# Changing a nanobody against a YCII-related protein

The target is a YCII-related domain-containing protein from Spirosoma, possibly one domain of it.

Target sequence: MKYVIHAYDHPASLDRRMAVRPAHLDYVRQLKANGQFILGGALLDPDGQMIGSMLMLELESDEQLRQYLLTDPYIVERVWDRIDVKPFRQADV

The binder is a 113-residue nanobody with three binding loops, CDR1 to CDR3.

Starting sequence: QVQLQESGGGLVQPGGSLRLSCAASGTTYRILVMGWYRQAPGKERELVASILSDGFAMYAESVEGRFTISRDNVKNTLYLQMNSLKPEDTAMYYCRDELSKSWGQGTQVTVSS

Computed backbone of the complex, before any changes:
Amino acid sequence: MKYVIHAYDHPASLDRRMAVRPAHLDYVRQLKANGQFILGGALLDPDGQMIGSMLMLELESDEQLRQYLLTDPYIVERVWDRIDVKPFRQADV
Amino acid sequence: QVQLQESGGGLVQPGGSLRLSCAASGTTYRILVMGWYRQAPGKERELVASILSDGFAMYAESVEGRFTISRDNVKNTLYLQMNSLKPEDTAMYYCRDELSKSWGQGTQVTVSS
Repeated sequence: MKYVIHAYDHPASLDRRMAVRPAHLDYVRQLKANGQFILGGALLDPDGQMIGSMLMLELESDEQLRQYLLTDPYIVERVWDRIDVKPFRQADV
Repeated sequence: QVQLQESGGGLVQPGGSLRLSCAASGTTYRILVMGWYRQAPGKERELVASILSDGFAMYAESVEGRFTISRDNVKNTLYLQMNSLKPEDTAMYYCRDELSKSWGQGTQVTVSS
């Protein structure tokens, strides 16, 4: 099952985001090595500042999704204030 | 430190329903991941259901289709609607803030004739 994740940073959390980012990217590389990362990156405001993230994951179970939600450094270190998760079906194009 | 208090447990007949509540206080930030766990006598605590702050819910296989987890982000309250209760659902039920690893004190659910 594919999942689309939209995450939004706490107000005034850019310094915390930058401090945690190396750990987050290391974790995403592990997801990629396991075939669980499809794509993702930073959401930007009009001035090009990072204000959130978008990720698309391929997971085999609710338990894998739960483990992601308890493990991502941006979640554990409270960089993200709000997280929206949707199951996703890619269009056949 | 977040503080959690469960309520709504009790004695119910098989096939009956109960609604559990968990009030969260002592925090100024959004609680991102909450869960209900249960522990029967002589057994380990087991996950029953989890819910994300956007309402995305995940269930243990043993309760799927019978239990519904929900939350009210304004009241900082977690709920568990339990339908079609069976004797094997008898346990102490706990809510948890997963990221802070905080537990409530628990509420007893007993399913018996």

Numbering is sequential along each chain, not by an antibody scheme. The target's site spans a helical face bearing Asp62, Leu65, Arg66, Leu69 and Leu70, and a neighbouring strand from Asp81 to Pro87.

All structures and binding changes here are computed predictions, not measurements. Each candidate alters the parent, the best design so far, and is compared with it.

## p.Leu32Phe and p.Met58Phe

Binder Leu32, in CDR1, grazes target Ile75 and residues Trp80 to Ile83. Binder Met58, in CDR2, packs against target Asp62, Leu65 and Arg66. With both changed to phenylalanine, the modelled interaction gets weaker, and the parent stays.

Phe32 rests on target Ile75, Trp80 and Asp81, while Phe58 keeps methionine's partners. These contacts do not explain the loss, and neither change can be blamed alone.

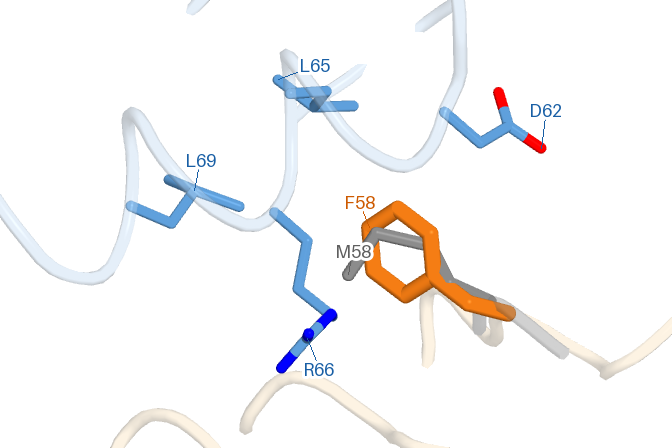
p.Met58Phe by target Asp62, Leu65, Arg66 and Leu69, with the old side chain gray, the new one orange and target residues blue. In every panel, a dashed line is a polar contact in that particular model; a bond that most other predictions lack is treated as absent in the text.

## p.Met58Tyr

Tyrosine alone now replaces binder Met58 against target Asp62, Leu65 and Arg66. The change is predicted to be harmful and is dropped. The ring trades target Leu65 for Leu69, and may fit this helical surface less readily than a flexible chain.

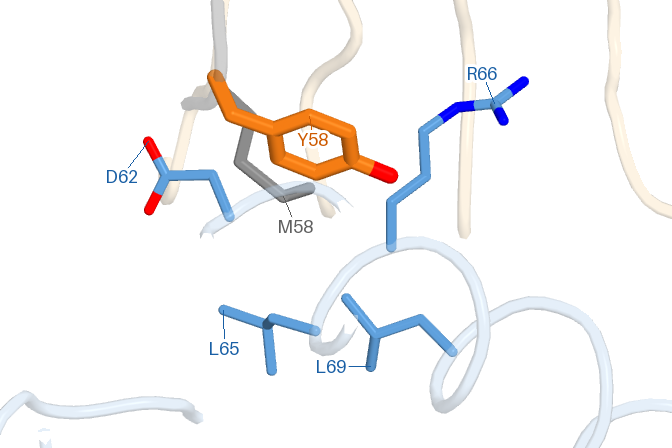
p.Met58Tyr by target Asp62, Leu65, Arg66 and Leu69.

## p.Ser53Gly

Binder Ser53, in CDR2, only brushes target Ile83. With glycine here, the modelled interaction gets stronger, and this candidate becomes the parent.

Gly53 is just as marginal a contact, but its surroundings shift. Binder Tyr29, Arg30 and Val33 gain packing against target His10, Arg82 and Leu69, respectively. Binder Arg30 and Ser50 lose hydrogen bonds to the target's Asp81 backbone and Arg66, and binder Leu52 leaves target Val85. Glycine's small size and backbone freedom may let the loops settle differently.

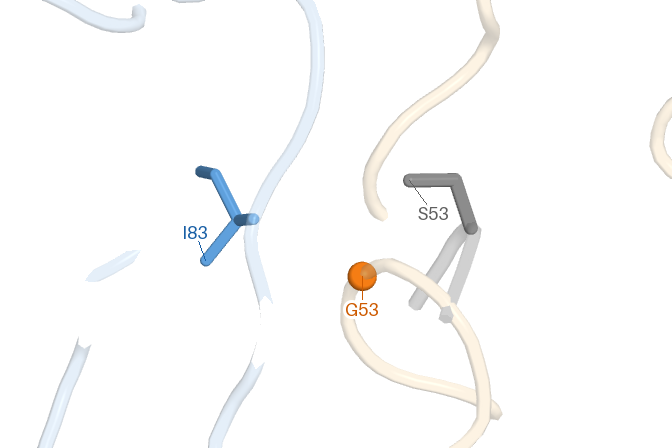
p.Ser53Gly by target Ile83.

## p.Met58Leu

In this parent, binder Met58 lies against target Asp62, Glu63 and Arg66. Substituting leucine is predicted to be harmless but no improvement, so methionine stays. Leu58 retains target Asp62 and Arg66, suggesting that a similarly sized aliphatic chain suffices.

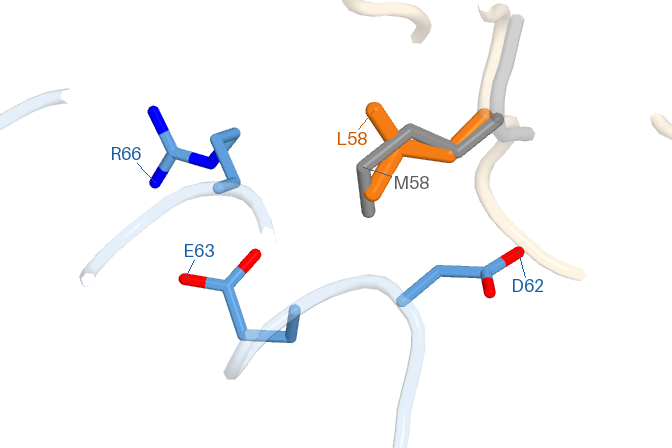
p.Met58Leu by target Asp62, Glu63 and Arg66.

## p.Met58Tyr with Gly53 present

Tyrosine again replaces binder Met58, which touches target Asp62, Glu63 and Arg66. The modelled interaction weakens, leaving the parent in place. Tyr58 has the same partners as the tolerated leucine, so the ring's shape or bulk may be the difficulty.

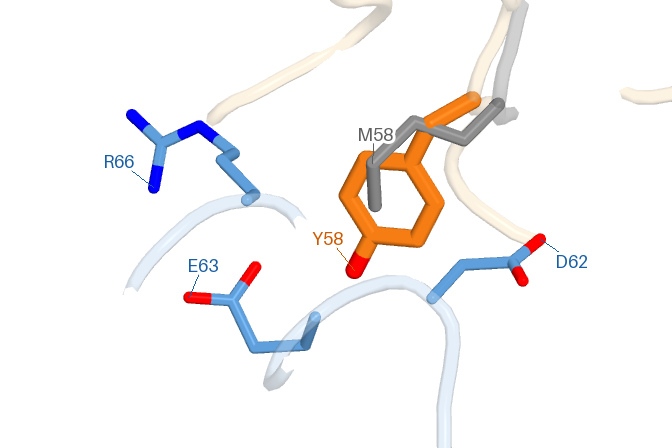
p.Met58Tyr by target Asp62, Glu63 and Arg66.

## p.Arg30Pro

Binder Arg30, in CDR1, packs against target Arg82 despite their like charges. Proline here is predicted to be harmful and is not kept. It touches target Asp81 instead, but offers that acid no positive charge and may constrain the loop.

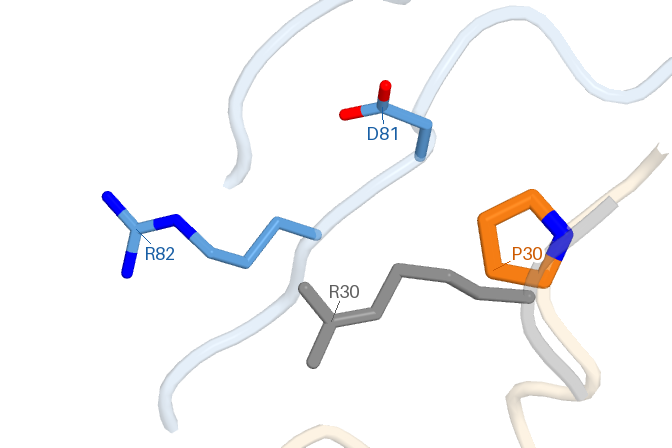
p.Arg30Pro by target Asp81 and Arg82.

## p.Phe56Lys and p.Leu99Ile

Binder Phe56, in CDR2, nestles among target Tyr3, Asp62, Leu65, Val85 and Pro87. Binder Leu99, in CDR3, contacts target Ile75. With lysine and isoleucine in their places, the modelled interaction gets much weaker, and both are discarded.

No reliable binding arrangement emerges. Putting a charge into a largely hydrophobic patch is a plausible cause, though the two changes cannot be separated.

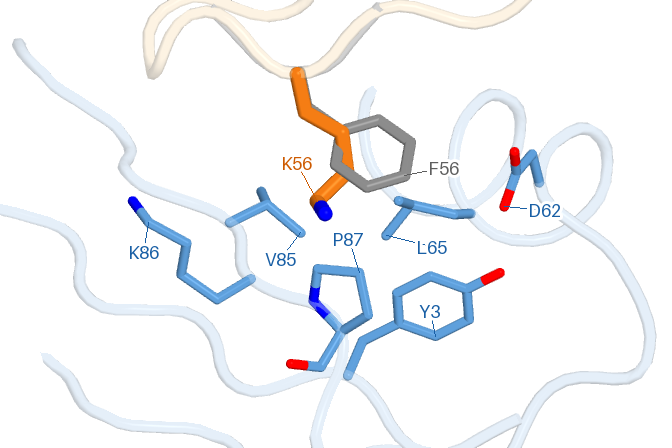
p.Phe56Lys, laid onto the parent's pose, by target Tyr3, Asp62, Leu65, Val85, Lys86 and Pro87.

## p.Leu99Asp

Aspartate replaces binder Leu99, the partner of target Ile75. The modelled interaction gets weaker, so leucine remains.

Asp99 forms a salt bridge with target Arg78, while binder Leu32 and Asp54 gain packing on target Ile83 and Arg82. A surface ion pair, competing with water, probably fails to repay the lost hydrophobic contact.

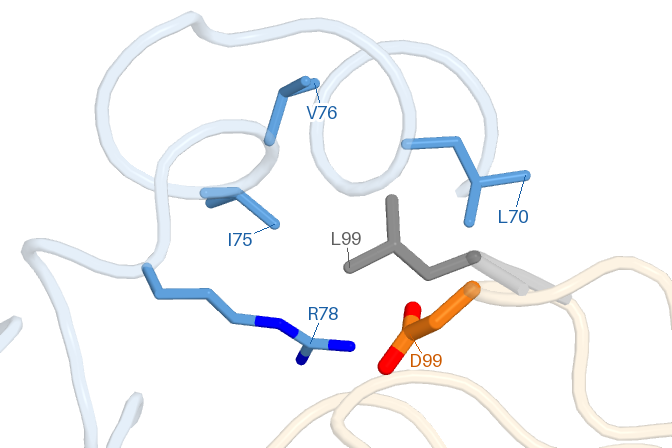
p.Leu99Asp by target Leu70, Ile75, Val76 and Arg78.

## p.Asp54Tyr and p.Leu99Arg

Binder Asp54, in CDR2, sits near the like-charged target Asp84 and makes a backbone-to-backbone hydrogen bond with target Ile83. Binder Leu99 rests on target Ile75. Changing them to tyrosine and arginine is predicted to be very harmful, and the parent stands.

The complex cannot be modelled with confidence. A bulky ring might disturb the backbone pairing, or arginine might suit the hydrophobic contact poorly.

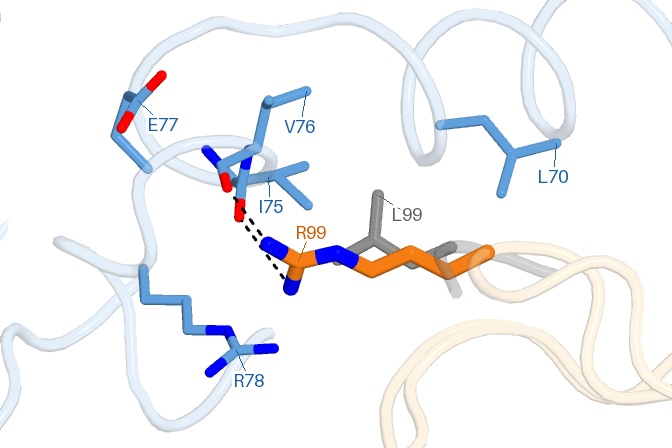
p.Leu99Arg by target Leu70, Ile75, Val76, Glu77 and Arg78.

## p.Met58Asp

Aspartate takes the place of binder Met58 beside target Asp62, Glu63 and Arg66. The modelled interaction becomes far weaker, and the change is rejected.

Of those partners, Asp58 keeps only target Asp62, setting acid against acid. Repulsion and lost packing likely outweigh a new contact between binder Leu32 and target Ile83.

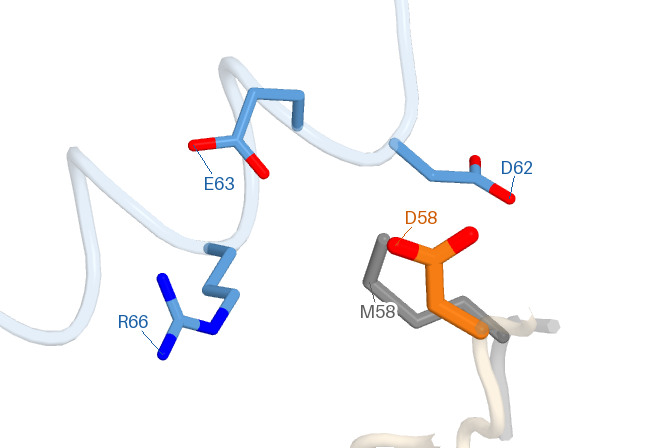
p.Met58Asp by target Asp62, Glu63 and Arg66.

## p.Leu32Ile and p.Phe56Tyr

Binder Leu32 skims target Ile75, Trp80, Asp81 and Ile83, while binder Phe56 packs among target Tyr3, Asp62, Leu65, Val85 and Pro87. Isoleucine and tyrosine together are predicted to be helpful, and both enter the parent.

Ile32 packs against target Ile75 and Ile83. Tyr56 keeps most of the ring contacts and hydrogen-bonds to target Asp62. Binder Asp54 also gains packing and another hydrogen bond at target Ile83. Both conservative changes plausibly refine the fit, but their contributions are not isolated.

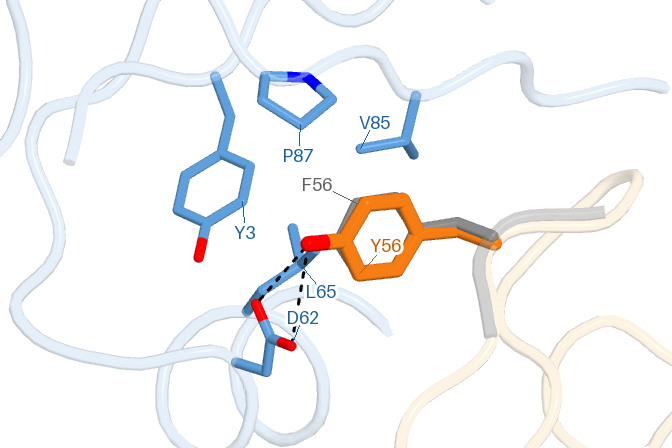
p.Phe56Tyr by target Tyr3, Asp62, Leu65, Val85 and Pro87.

## p.Thr28Ser

Binder Thr28, in CDR1, has no consistent contact with the target. Serine leaves the modelled interaction about the same and is not adopted. It likewise finds no steady partner, which probably explains the tolerance, although binder Leu99 loses its contact with target Ile75.

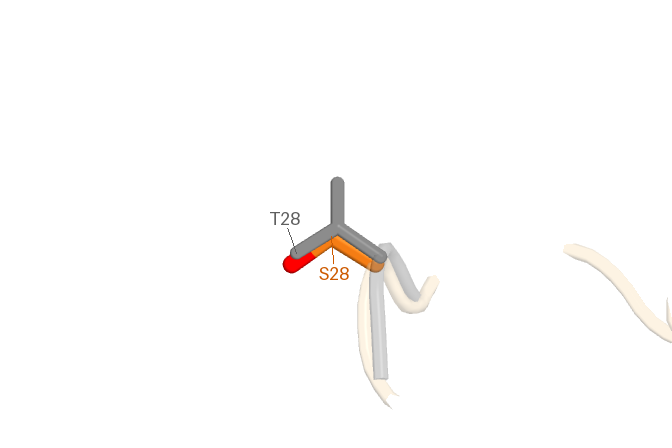
p.Thr28Ser, with no target residue close enough to draw.

## p.Ser50Ile

Binder Ser50, in CDR2, lies just within reach of target Arg66. Isoleucine here is predicted to be strongly harmful, so serine stays.

Ile50 packs against target Arg66, but binder Met58 loses that contact and binder Arg96 now sits near the same positive charge. Binder Asp54 also loses a hydrogen bond to the target's Ile83 backbone. The larger side chain seems to crowd Arg66 and unsettle the interface.

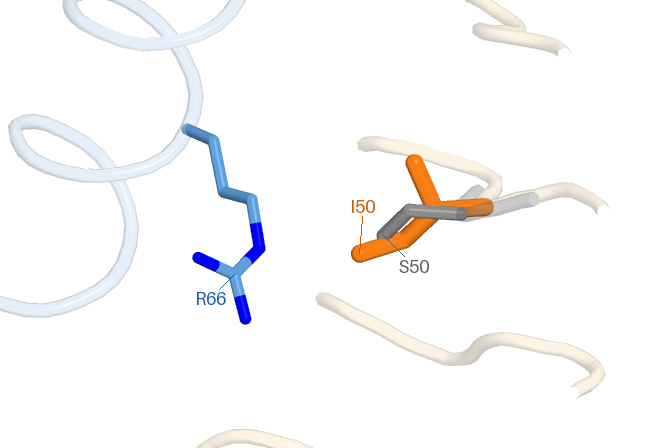
p.Ser50Ile by target Arg66.

## p.Tyr56Arg

Binder Tyr56 hydrogen-bonds to target Asp62 and packs against it, Leu65, Val85 and Pro87. With arginine, the modelled interaction gets much weaker, and tyrosine is retained.

Arg56 gains a salt bridge to target Asp62 and a hydrogen bond to target Tyr3, but abandons Val85 and Pro87. Binder Ser50 regains its bond to target Arg66, yet Asp54 loses both hydrogen bonds to target Ile83, and Ile32 leaves target Ile75. The ring apparently helps hold the loop against the strand.

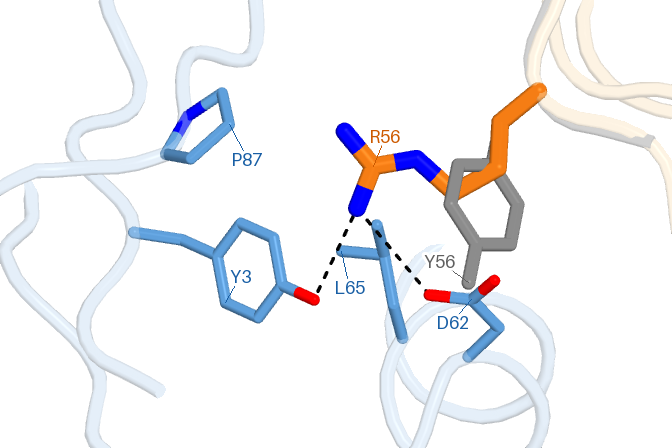
p.Tyr56Arg, with the parent laid onto the new pose, by target Tyr3, Asp62, Leu65 and Pro87.

## p.Met58Tyr with Ile32 and Tyr56 present

Binder Met58, now touching target Asp62 and Arg66, is changed to tyrosine. This is predicted to be harmful and is set aside. Tyr58 keeps both partners and adds a hydrogen bond to target Glu63. The contacts do not account for the loss, but its recurrence across parents points to the ring itself.

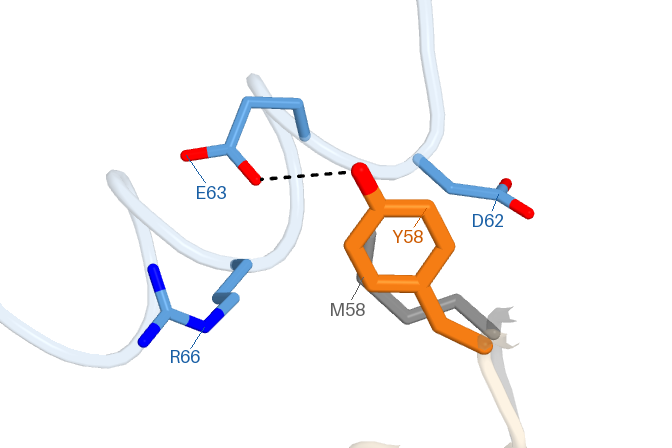
p.Met58Tyr by target Asp62, Glu63 and Arg66.

## p.Gly55Asp

Binder Gly55, in CDR2, makes no lasting target contact. With aspartate, the modelled interaction gets stronger, and the change is carried forward.

Asp55 sits near target Asp84, a like-charge pairing that cannot explain the gain. An effect on the loop's shape is possible but unproven.

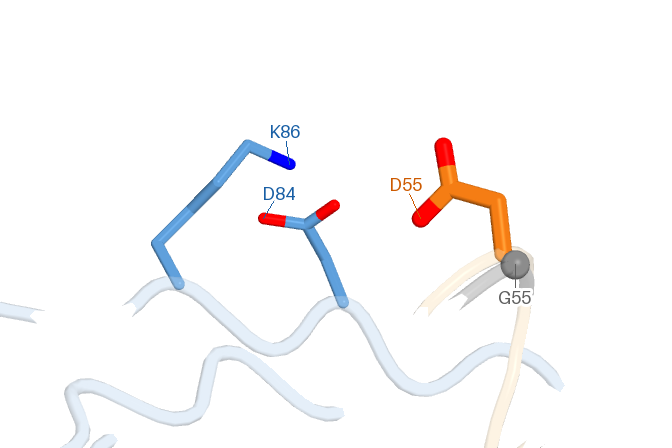
p.Gly55Asp by target Asp84 and Lys86.

## p.Arg30Tyr and p.Gly53Lys

Binder Arg30 forms a salt bridge with target Asp81 and leans on target Arg82, while binder Gly53 grazes target Leu69 and Ile83. Tyrosine and lysine together are predicted to be very harmful, and neither is kept.

Tyr30 packs against target Arg78, and Lys53 takes over the bridge to Asp81. Despite some new contacts elsewhere, binder Tyr29, Ile32 and Val33 lose packing on target Arg78, Ile75 and Leu69, respectively. Either change could have displaced CDR1.

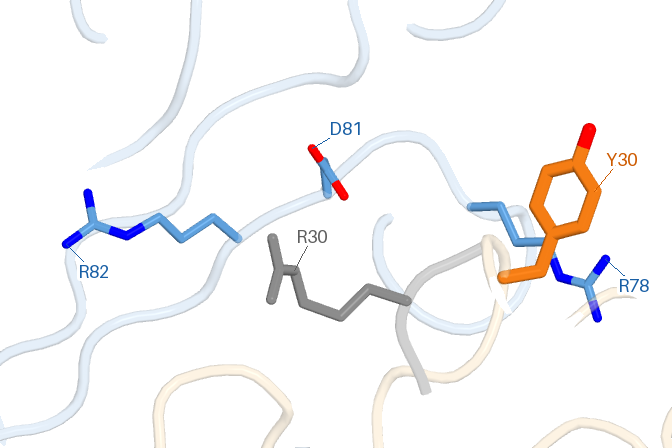
p.Arg30Tyr by target Arg78, Asp81 and Arg82.

## p.Arg30Phe and p.Glu98Phe

Binder Arg30 pairs with target Asp81 and touches Arg82. Binder Glu98, in CDR3, pairs with target Arg66 and touches Leu70. With phenylalanine at both positions, the modelled interaction gets far weaker, and the parent is unchanged.

The rings contact the same residues but cannot form salt bridges. Binder framework residues Tyr37 and Leu47 also lose target Arg66, and binder Val33 shifts from target Leu69 to Arg66. Lost charge pairing is a likely cause, though each change's share is unknown.

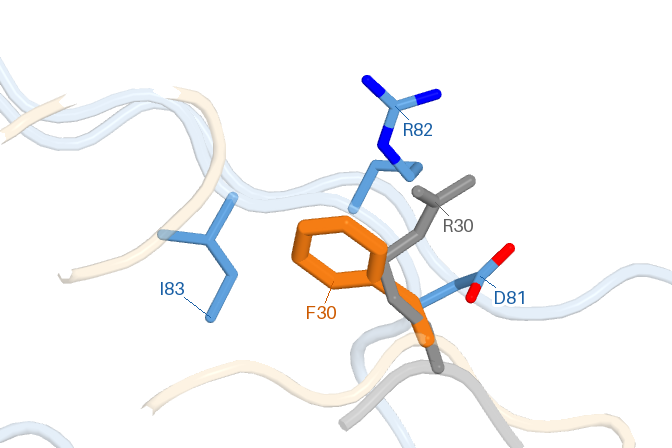
p.Arg30Phe by target Asp81, Arg82 and Ile83.

## What this target wants from a binder

The best design carries p.Leu32Ile, p.Ser53Gly, p.Gly55Asp and p.Phe56Tyr. Its interface is confidently modelled, and its predicted interaction is much stronger than the starting design's.

Final sequence: QVQLQESGGGLVQPGGSLRLSCAASGTTYRIIVMGWYRQAPGKERELVASILGDDYAMYAESVEGRFTISRDNVKNTLYLQMNSLKPEDTAMYYCRDELSKSWGQGTQVTVSS

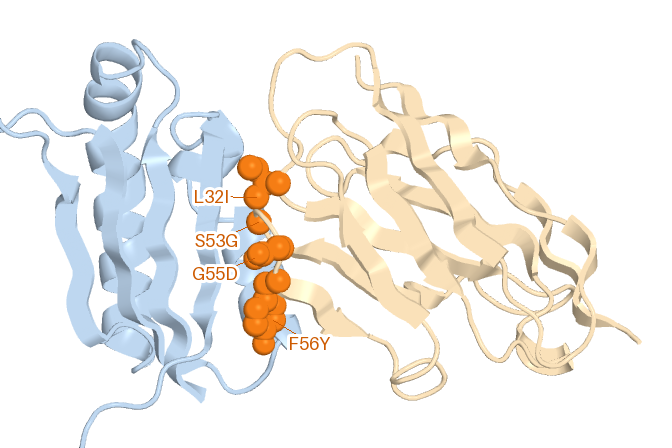
The final complex, with target pale blue, binder pale orange and side chains that differ from the start as orange spheres.

The predictions favor an aromatic ring at binder position 56, covering target Leu65, Val85 and Pro87, with tyrosine also bonding to Asp62. They favor aliphatic side chains at binder 32 and 99 near target Ile75, and methionine or leucine at binder 58.

Target Arg66 is held by binder Tyr37, Leu47, Met58 and Glu98, and appears to need a small neighbour at binder 50. Along the target strand, the models favor keeping binder Arg30 opposite Asp81 and binder Asp54 bonded to Ile83, with glycine at binder 53 and, for unclear reasons, aspartate at 55.

The predictions argue against rings or an acid at binder 58, bulk at 50 and proline at 30. They also disfavor trading hydrophobic packing for charge at 56 or 99, even when a new salt bridge forms.